The target is the HTH LytTR-type domain of the sensory transduction protein LytT from Oceanobacillus iheyensis.

Target sequence: LVVNLDEKMMVIDPNQIGFAAREGRTVKIHFISNEVIETKMNLKELEEKLSGFPFYRPHRSYLVNMDCIKEITPWFNGAYNLVIKDLAESTIPVSRTAAKGLFDALQG

Starting nanobody, with each chain numbered sequentially: QLQLVESGGGLVQAGGSLRLSCTASGSILFMGWFRQGPGKEREFVAVIDWDDGDTYYVDSVKGRFTISRDNAKNTLYLQMNSLKSEDTAVYYCAAAGPYRNRFDYWGKGTRVTVSS

Predicted structure:
């Protein structure tokens, strides 16, 4: 995966990505090392470029590497949290509408 | 760093209405209201997903309380209608930051007293 930064292009191993998060108008890619880079791609574009790797949209503001999920815990009324296998143990949401698809993907 | 400033508590007669406000000083993933009545454990009242506006309520307040947000002011509201004596509590504003979806940030609380 190649990502354009302002002054350089960066070659990324998708297996090193824990998750990506939309923050305002930009997307931040979070590595399992907790290093963070910013991209001008939106989450849909990033998801498409990561086809062939087990990424999932648990929430409209997040894209997660399913191989990096450590725990899934209940949240409110059919929603959940994901704990990521990264140094910070980042915790990101699974919306009610995305939960079924996530569990299906993890079982299949 | 996320700071929360609450306002709007007070004394009101049963059947009355009150509106709570909470202004946040940072990036928000979820915000909500919790309350603690006399001699009781703190309970969730209402929570909103800041991005998509999806809302969650405890059953005892459904139809009476409305949670809402103003993204431009980074402000959370709780409209409380048809108040009952059971709603008497200290109400806390709480927030979850963007990479840790847990309510780690809490206001100091605002007291709501409903007289019968």
């Amino acid at each position: 995966l190649v990502v354009n930064l302002d002054e350089k292009m960066m070659v990324i191993d998708p297996n090193q990505i824990g998750f990506a998060a939309r923050e305002g108008r930009t997307v931040k890619i979070h590595f399992i090392s907790n290093e963070v880079i910013e991209t001008k791609m939106n989450l849909k574009e990033l998801e498409e470029k990561l086809s062939g790797f087990p990424f999932y949209r648990p929430h409209r503001s997040y894209l997660v590497n399913m191989d990096c999920i450590k725990e899934i815990t209940p949240w409110f009324n059919g929603a959940y949290n994901l704990v990521i296998k990264d140094l910070a143990e980042s915790t990101i949401p699974v919306s009610r509408t995305a939960a079924k698809g996530l569990f299906d993907a993890l079982q299949g | 760093q996320l700071q929360l400033v609450e306002s709007g508590g007070g004394l009101v007669q049963a059947g009355g209405s009150l509106r709570l406000s909470c202004t946040a000083s940072g990036s928000i993933l979820f915000m909500g209201w919790f309350r603690q009545g006399p001699g009781k454990e703190r309970e969730f009242v209402a929570v909103i997903d800041w991005d998509d506006g999806d809302t969650y309520y405890v059953d005892s307040v459904k139809g009476r309380f409305t949670i809402s947000r103003d993204n431009a002011k980074n402000t959370l509201y709780l409209q409380m209608n048809s108040l009952k004596s059971e709603d008497t509590a200290v109400y806390y504003c709480a927030a979850a930051g963007p990479y840790r979806n847990r309510f780690d940030y809490w206001g100091k609380g605002t007291r709501v007293t409903v007289s019968s």

Every structure and every effect on binding described here comes from computational prediction, not from laboratory measurement.

## L29W

Is it correct to say that the binder's L29W variant outperforms the starting design? No, it is predicted to underperform. Binder L29 rests against target Y62 and P93, whereas with tryptophan no reliable binding pose emerges. The double ring may be too bulky for this spot, and the starting design remains the current lead.

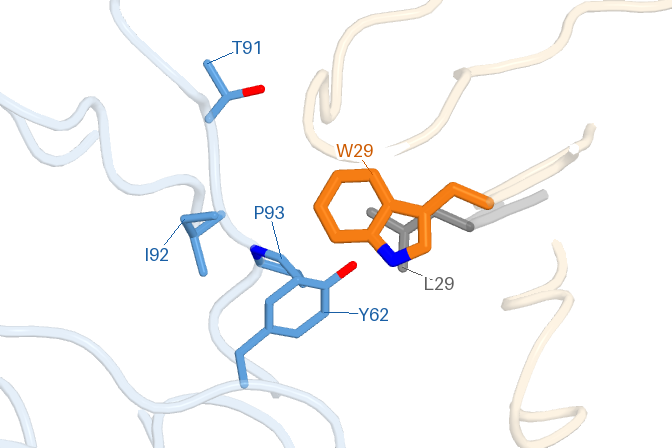
L29W beside target Y62, T91, I92 and P93, with the old side chain gray, the new one orange and target residues blue. These views use one predicted model apiece and draw its polar contacts as dashes; some don't hold up in repeat predictions, and the text doesn't count them.

## L29F, D49T and P98L

What do L29F, D49T and P98L together do to binding? They are predicted to impair it and are set aside. In the current lead, L29 touches target Y62 and P93, D49 hydrogen-bonds to target H59, and the P98 backbone bonds to target Y62. The variant cannot be placed with confidence, and no single substitution can be blamed.

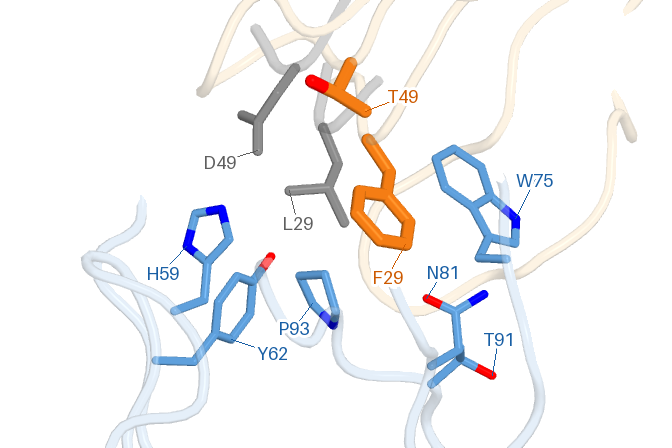
L29F and D49T with target H59, Y62, W75 and P93.

## R102K

How should R102K rank against the current lead? Below it in predicted binding, so arginine stays. Binder R102 only grazes target W75, V83 and T91, and lysine still brushes W75 and T91. Elsewhere, the bond from binder P98 to target Y62 disappears while others form, including one from binder Y56 to target R96. These mixed changes do not clearly explain the decline.

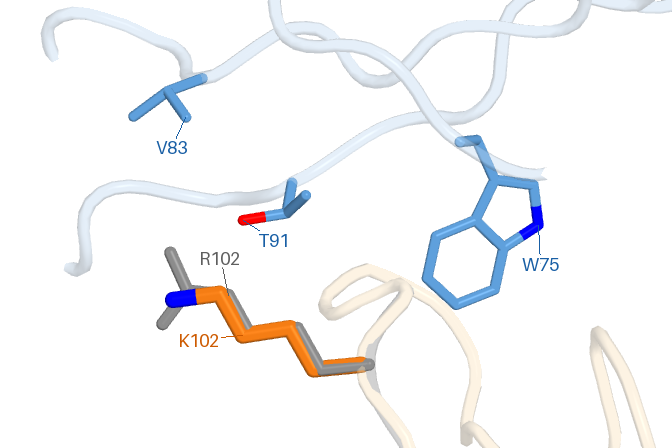
R102K near target W75, V83 and T91.

## D52R

Does D52R retain, exceed or fall short of the current lead's binding? It roughly retains it in the prediction and is not adopted. Binder D52 lies against target R60, while arginine finds no steady partner. Hydrogen bonds to target H59 and S61 and a salt bridge to target R96 are lost, perhaps offset by new packing against target T91 and P93.

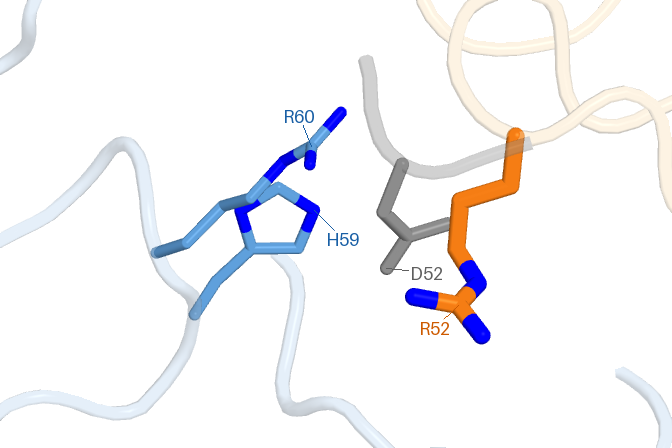
D52R beside target H59 and R60.

## F30W, Y99F and N101S

Do F30W, Y99F and N101S weaken or strengthen the binder's grip? They greatly weaken the predicted grip, and the current lead stands. Before the change, binder F30 touches target W75, Y99 hydrogen-bonds to target E23, and N101 bonds to target N81. Afterward there is no dependable pose. All three side chains change at once, so their separate effects are unknown.

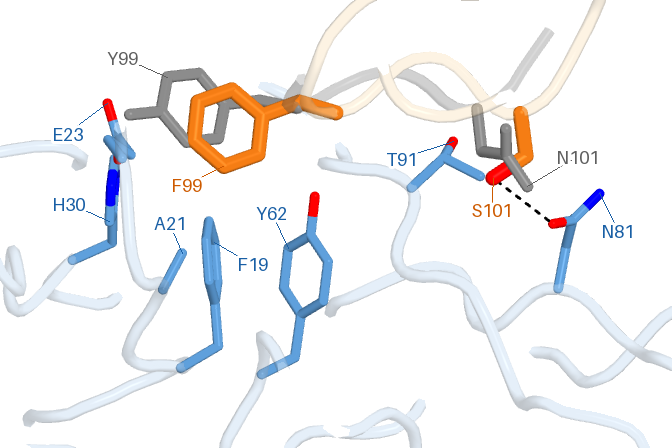
Y99F and N101S among target F19, E23, H30, Y62, N81 and T91.

## F30H, Y99G and N101P

If a variant with F30H, Y99G and N101P were built, would it beat the current lead? Probably not: they are predicted to be about even, and the trio is not kept.

The binder shifts its pose. Its H30 keeps contact with target W75 and bonds to target N81, G99 only skims target residues 88 to 91, and P101 meets target V83. The new arrangement may compensate for losing the tyrosine's contacts with target F19, E23 and H30.

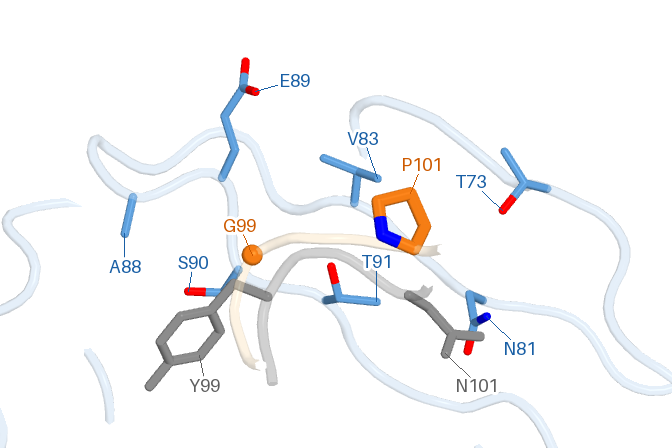
Y99G and N101P near target N81, V83 and A88 to T91, with the old binder laid onto the new pose.

## F30H

Is it fair to say that F30H alone outperforms the current lead? Yes, it is predicted to bind slightly better, and it becomes the current lead. Like phenylalanine, histidine lies against target W75, but it also forms a hydrogen bond to it. A flat ring with polar nitrogens can do both jobs, which may explain the small gain. Binder R100 also gains a backbone bond to target T91.

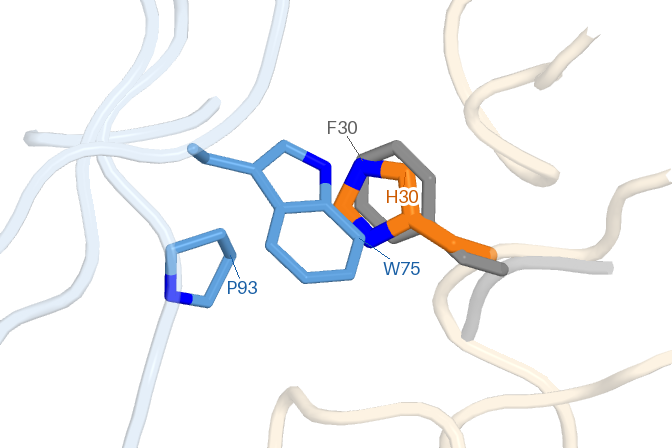
F30H beside target W75 and P93.

## L29Q, P98L and N101S

What happens to binding with L29Q, P98L and N101S? It is predicted to improve, and all three join F30H in the current lead.

Where binder L29 offered only nonpolar contact, Q29 hydrogen-bonds to target Y62 and the backbone of target T91. Binder L98 loses proline's backbone bond to target Y62, and S101 gives up the bonds to target N81 while still touching target W75. Binder D52 also gains a bond to target H59. Glutamine's polar reach is a plausible contributor, but the gain belongs to the group.

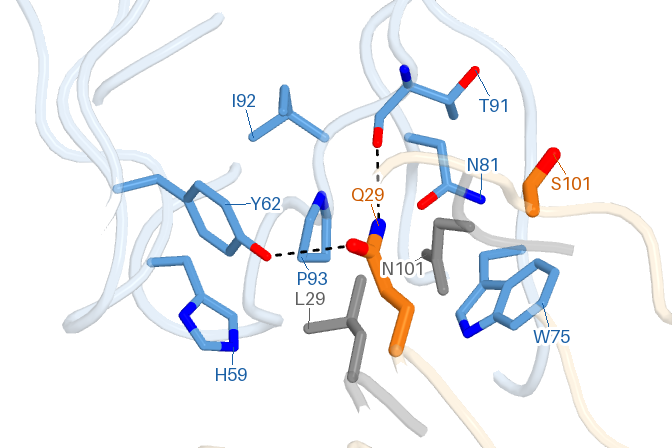
N101S and L29Q with target Y62, W75, N81, T91 and P93.

## Y99F

Where should Y99F rank against the current lead? About level in predicted binding, so tyrosine stays. Phenylalanine keeps the ring's contacts with target F19, A21, H30, Y62 and S90, along with the backbone bond to target T91. Only the hydroxyl's bond to target E23 goes, which suggests that it adds little.

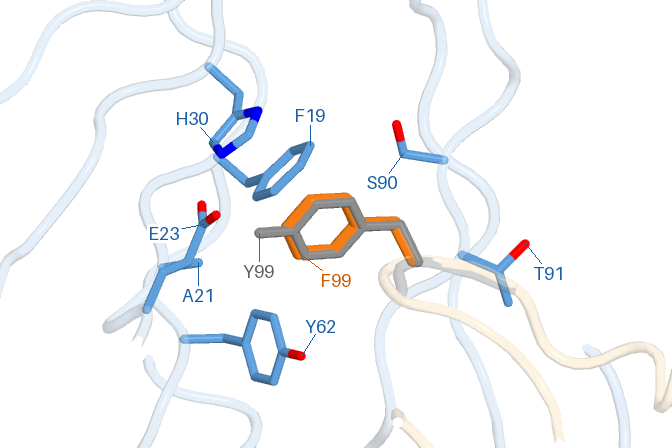
Y99F among target F19, A21, E23, H30, Y62 and S90.

## T55Q

Does T55Q exceed, match or fall short of the current lead? It approximately matches its computed binding and is not carried forward. Both threonine and glutamine bond to target R96 through the binder's backbone, which probably explains why this swap of side chains matters so little.

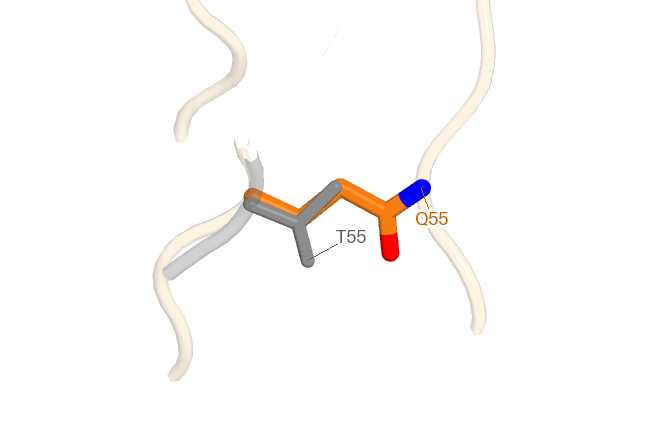
T55Q on the binder, with no target residue close enough to be drawn.

## Y99G

Does Y99G tighten or loosen the binder's grip? It loosens the predicted grip sharply and is dropped. Glycine removes the ring that nestles among target F19, A21, H30, Y62 and S90, and no convincing pose remains. Since phenylalanine is tolerated, the ring appears to be what this pose needs. The earlier variant containing G99 holds level, but with different accompanying substitutions and a shifted pose.

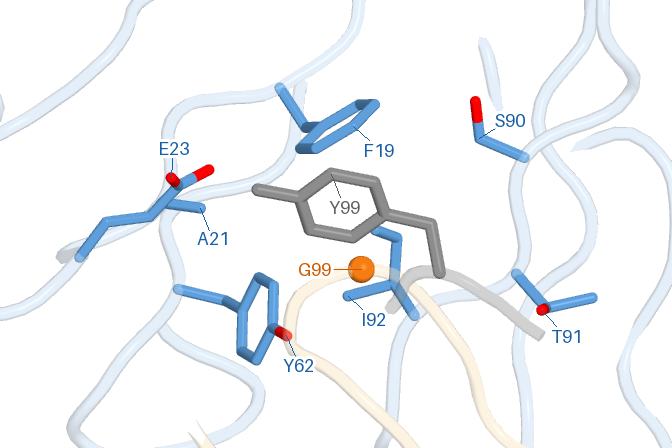
Y99G with target F19, A21, E23, Y62 and S90.

## R100S

Assuming R100S were built, would it beat the current lead? Probably not: predicted binding is about even, so R100 stays. Arginine hydrogen-bonds to the backbone of target A88 and E89, while the shorter serine merely brushes target T91. Those bonds may be worth little because holding a long, flexible side chain still has its own cost.

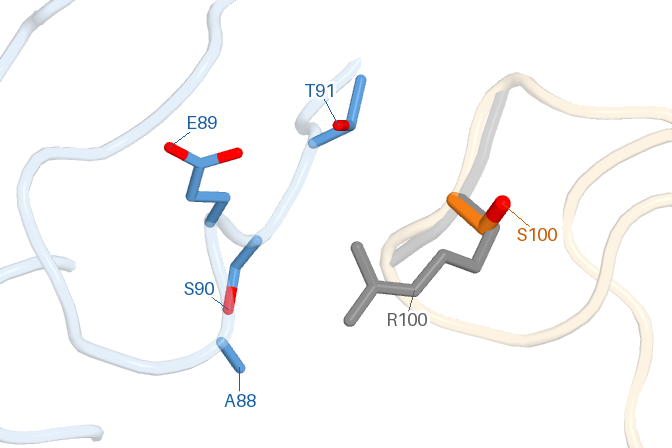
R100S beside target A88, E89, S90 and T91.

## F103I

Is it correct that F103I outperforms the current lead? No, it is predicted to bind far worse and is discarded. Binder F103 contacts both W75 and F76 on a target strand, whereas isoleucine reaches only W75. Binder Y56 also loses its contact with target W75. A broad ring seems to span this aromatic pair in a way that a branched aliphatic side chain cannot.

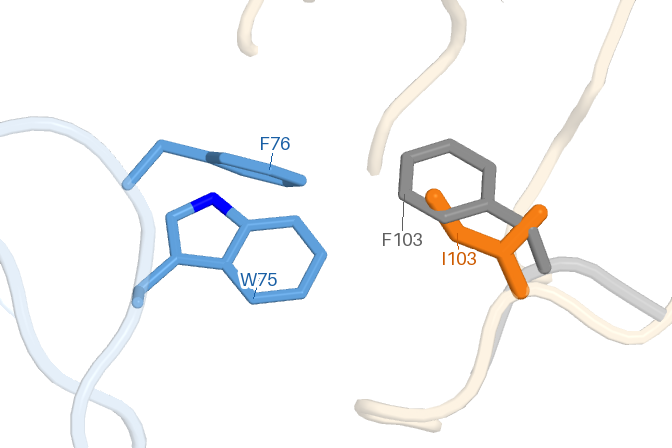
F103I beside target W75 and F76.

## D52L

What does D52L do to binding? It severely impairs predicted binding, so aspartate stays. Leucine still touches target H59 and R60 but cannot make aspartate's hydrogen bond to H59, and binder D51 loses its backbone bond to target R60.

This polar target loop may be a poor neighbor for a greasy side chain. Arginine, tolerated earlier, is polar and makes no steady contact, and it replaces D52 in a design where that residue has no bond to target H59 to lose.

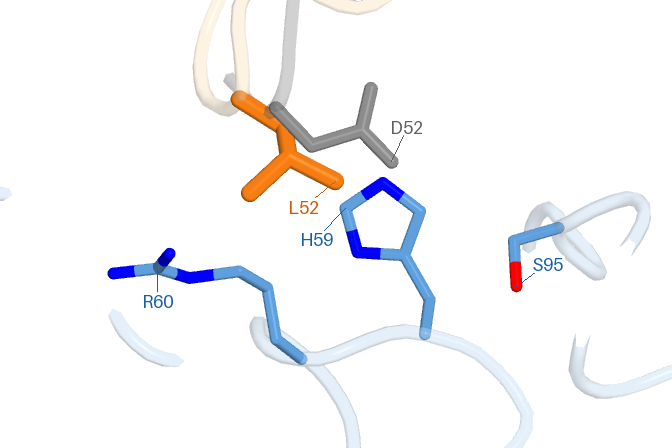
D52L near target H59, R60 and S95.

## D51K

How should D51K rank against the current lead? Above it in predicted binding, and it becomes the current lead. Binder D51 touches target S61 and bonds through its backbone to target R60. Lysine gives up that bond, keeps the contact with target S61, and both lies against and hydrogen-bonds to target Y62.

Its long chain and terminal amine plausibly suit that double role. Binder R69 also no longer sits close to the like-charged target R60, which may ease repulsion.

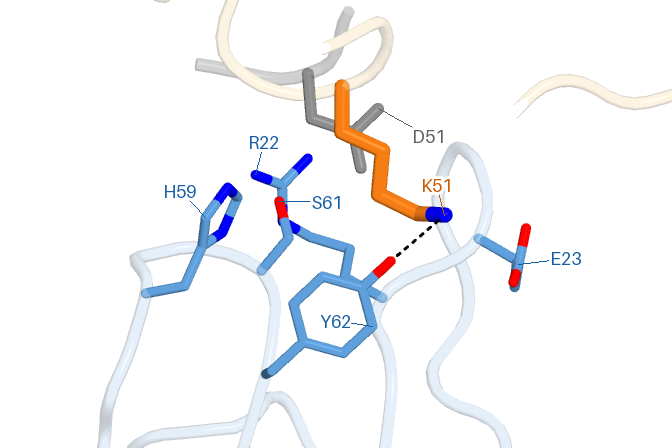
D51K among target R22, E23, H59, S61 and Y62.

## H30L

Does the binder's H30L variant retain, exceed or fall short of the current lead's binding? It is predicted to fall far short, so histidine stays. Binder H30 rests against target W75, and with leucine no trustworthy pose is found. Both phenylalanine and histidine support a pose, suggesting that a flat ring matters more here than hydrophobicity alone.

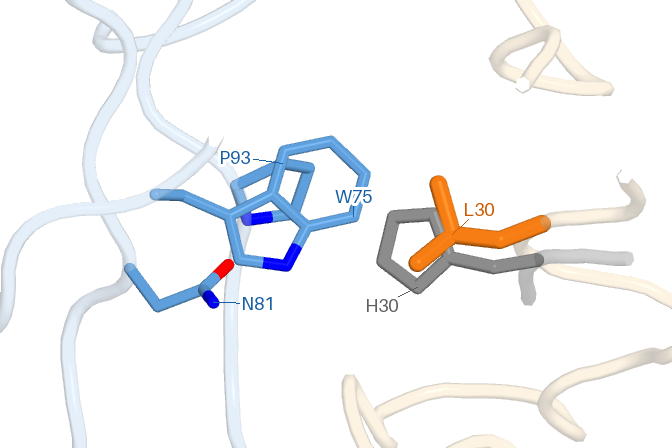
Binder H30L beside target W75, N81 and P93.

## What this target wants

The best design carries L29Q, F30H, D51K, P98L and N101S. It is predicted to bind far better than the start, with a confidently modelled interface.

Final sequence: QLQLVESGGGLVQAGGSLRLSCTASGSIQHMGWFRQGPGKEREFVAVIDWKDGDTYYVDSVKGRFTISRDNAKNTLYLQMNSLKSEDTAVYYCAAAGLYRSRFDYWGKGTRVTVSS

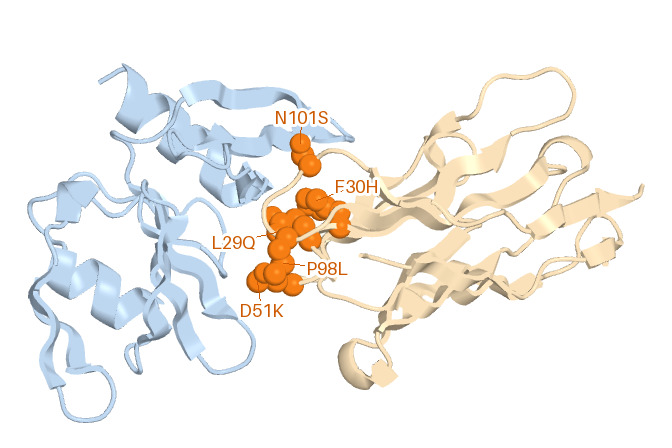
The whole final complex, with the target pale blue, the binder pale orange and side chains that differ from the start as orange spheres.

The predictions favor rings at three binder positions. Position 99 takes tyrosine or phenylalanine against target F19, A21, H30, Y62 and S90. Position 103 takes phenylalanine across target W75 and F76, and position 30 takes histidine, slightly ahead of phenylalanine, against target W75. Binder F44, V47 and Y56 also gather around target F76, though no variant tests them.

Around target residues 59 to 62, the predictions favor hydrogen-bonding side chains on the binder: lysine at 51, aspartate at 52, and glutamine at 29, the last supported only together with L98 and S101. Binder positions 55 and 100 appear more forgiving. The salt bridge between binder D54 and target R96 seems dispensable, since it disappears even as D51K improves predicted binding.

In this pose, the predictions argue against removing any of the three rings, placing tryptophan at 29 or leucine at 52, and making even the conservative swap of arginine for lysine at 102.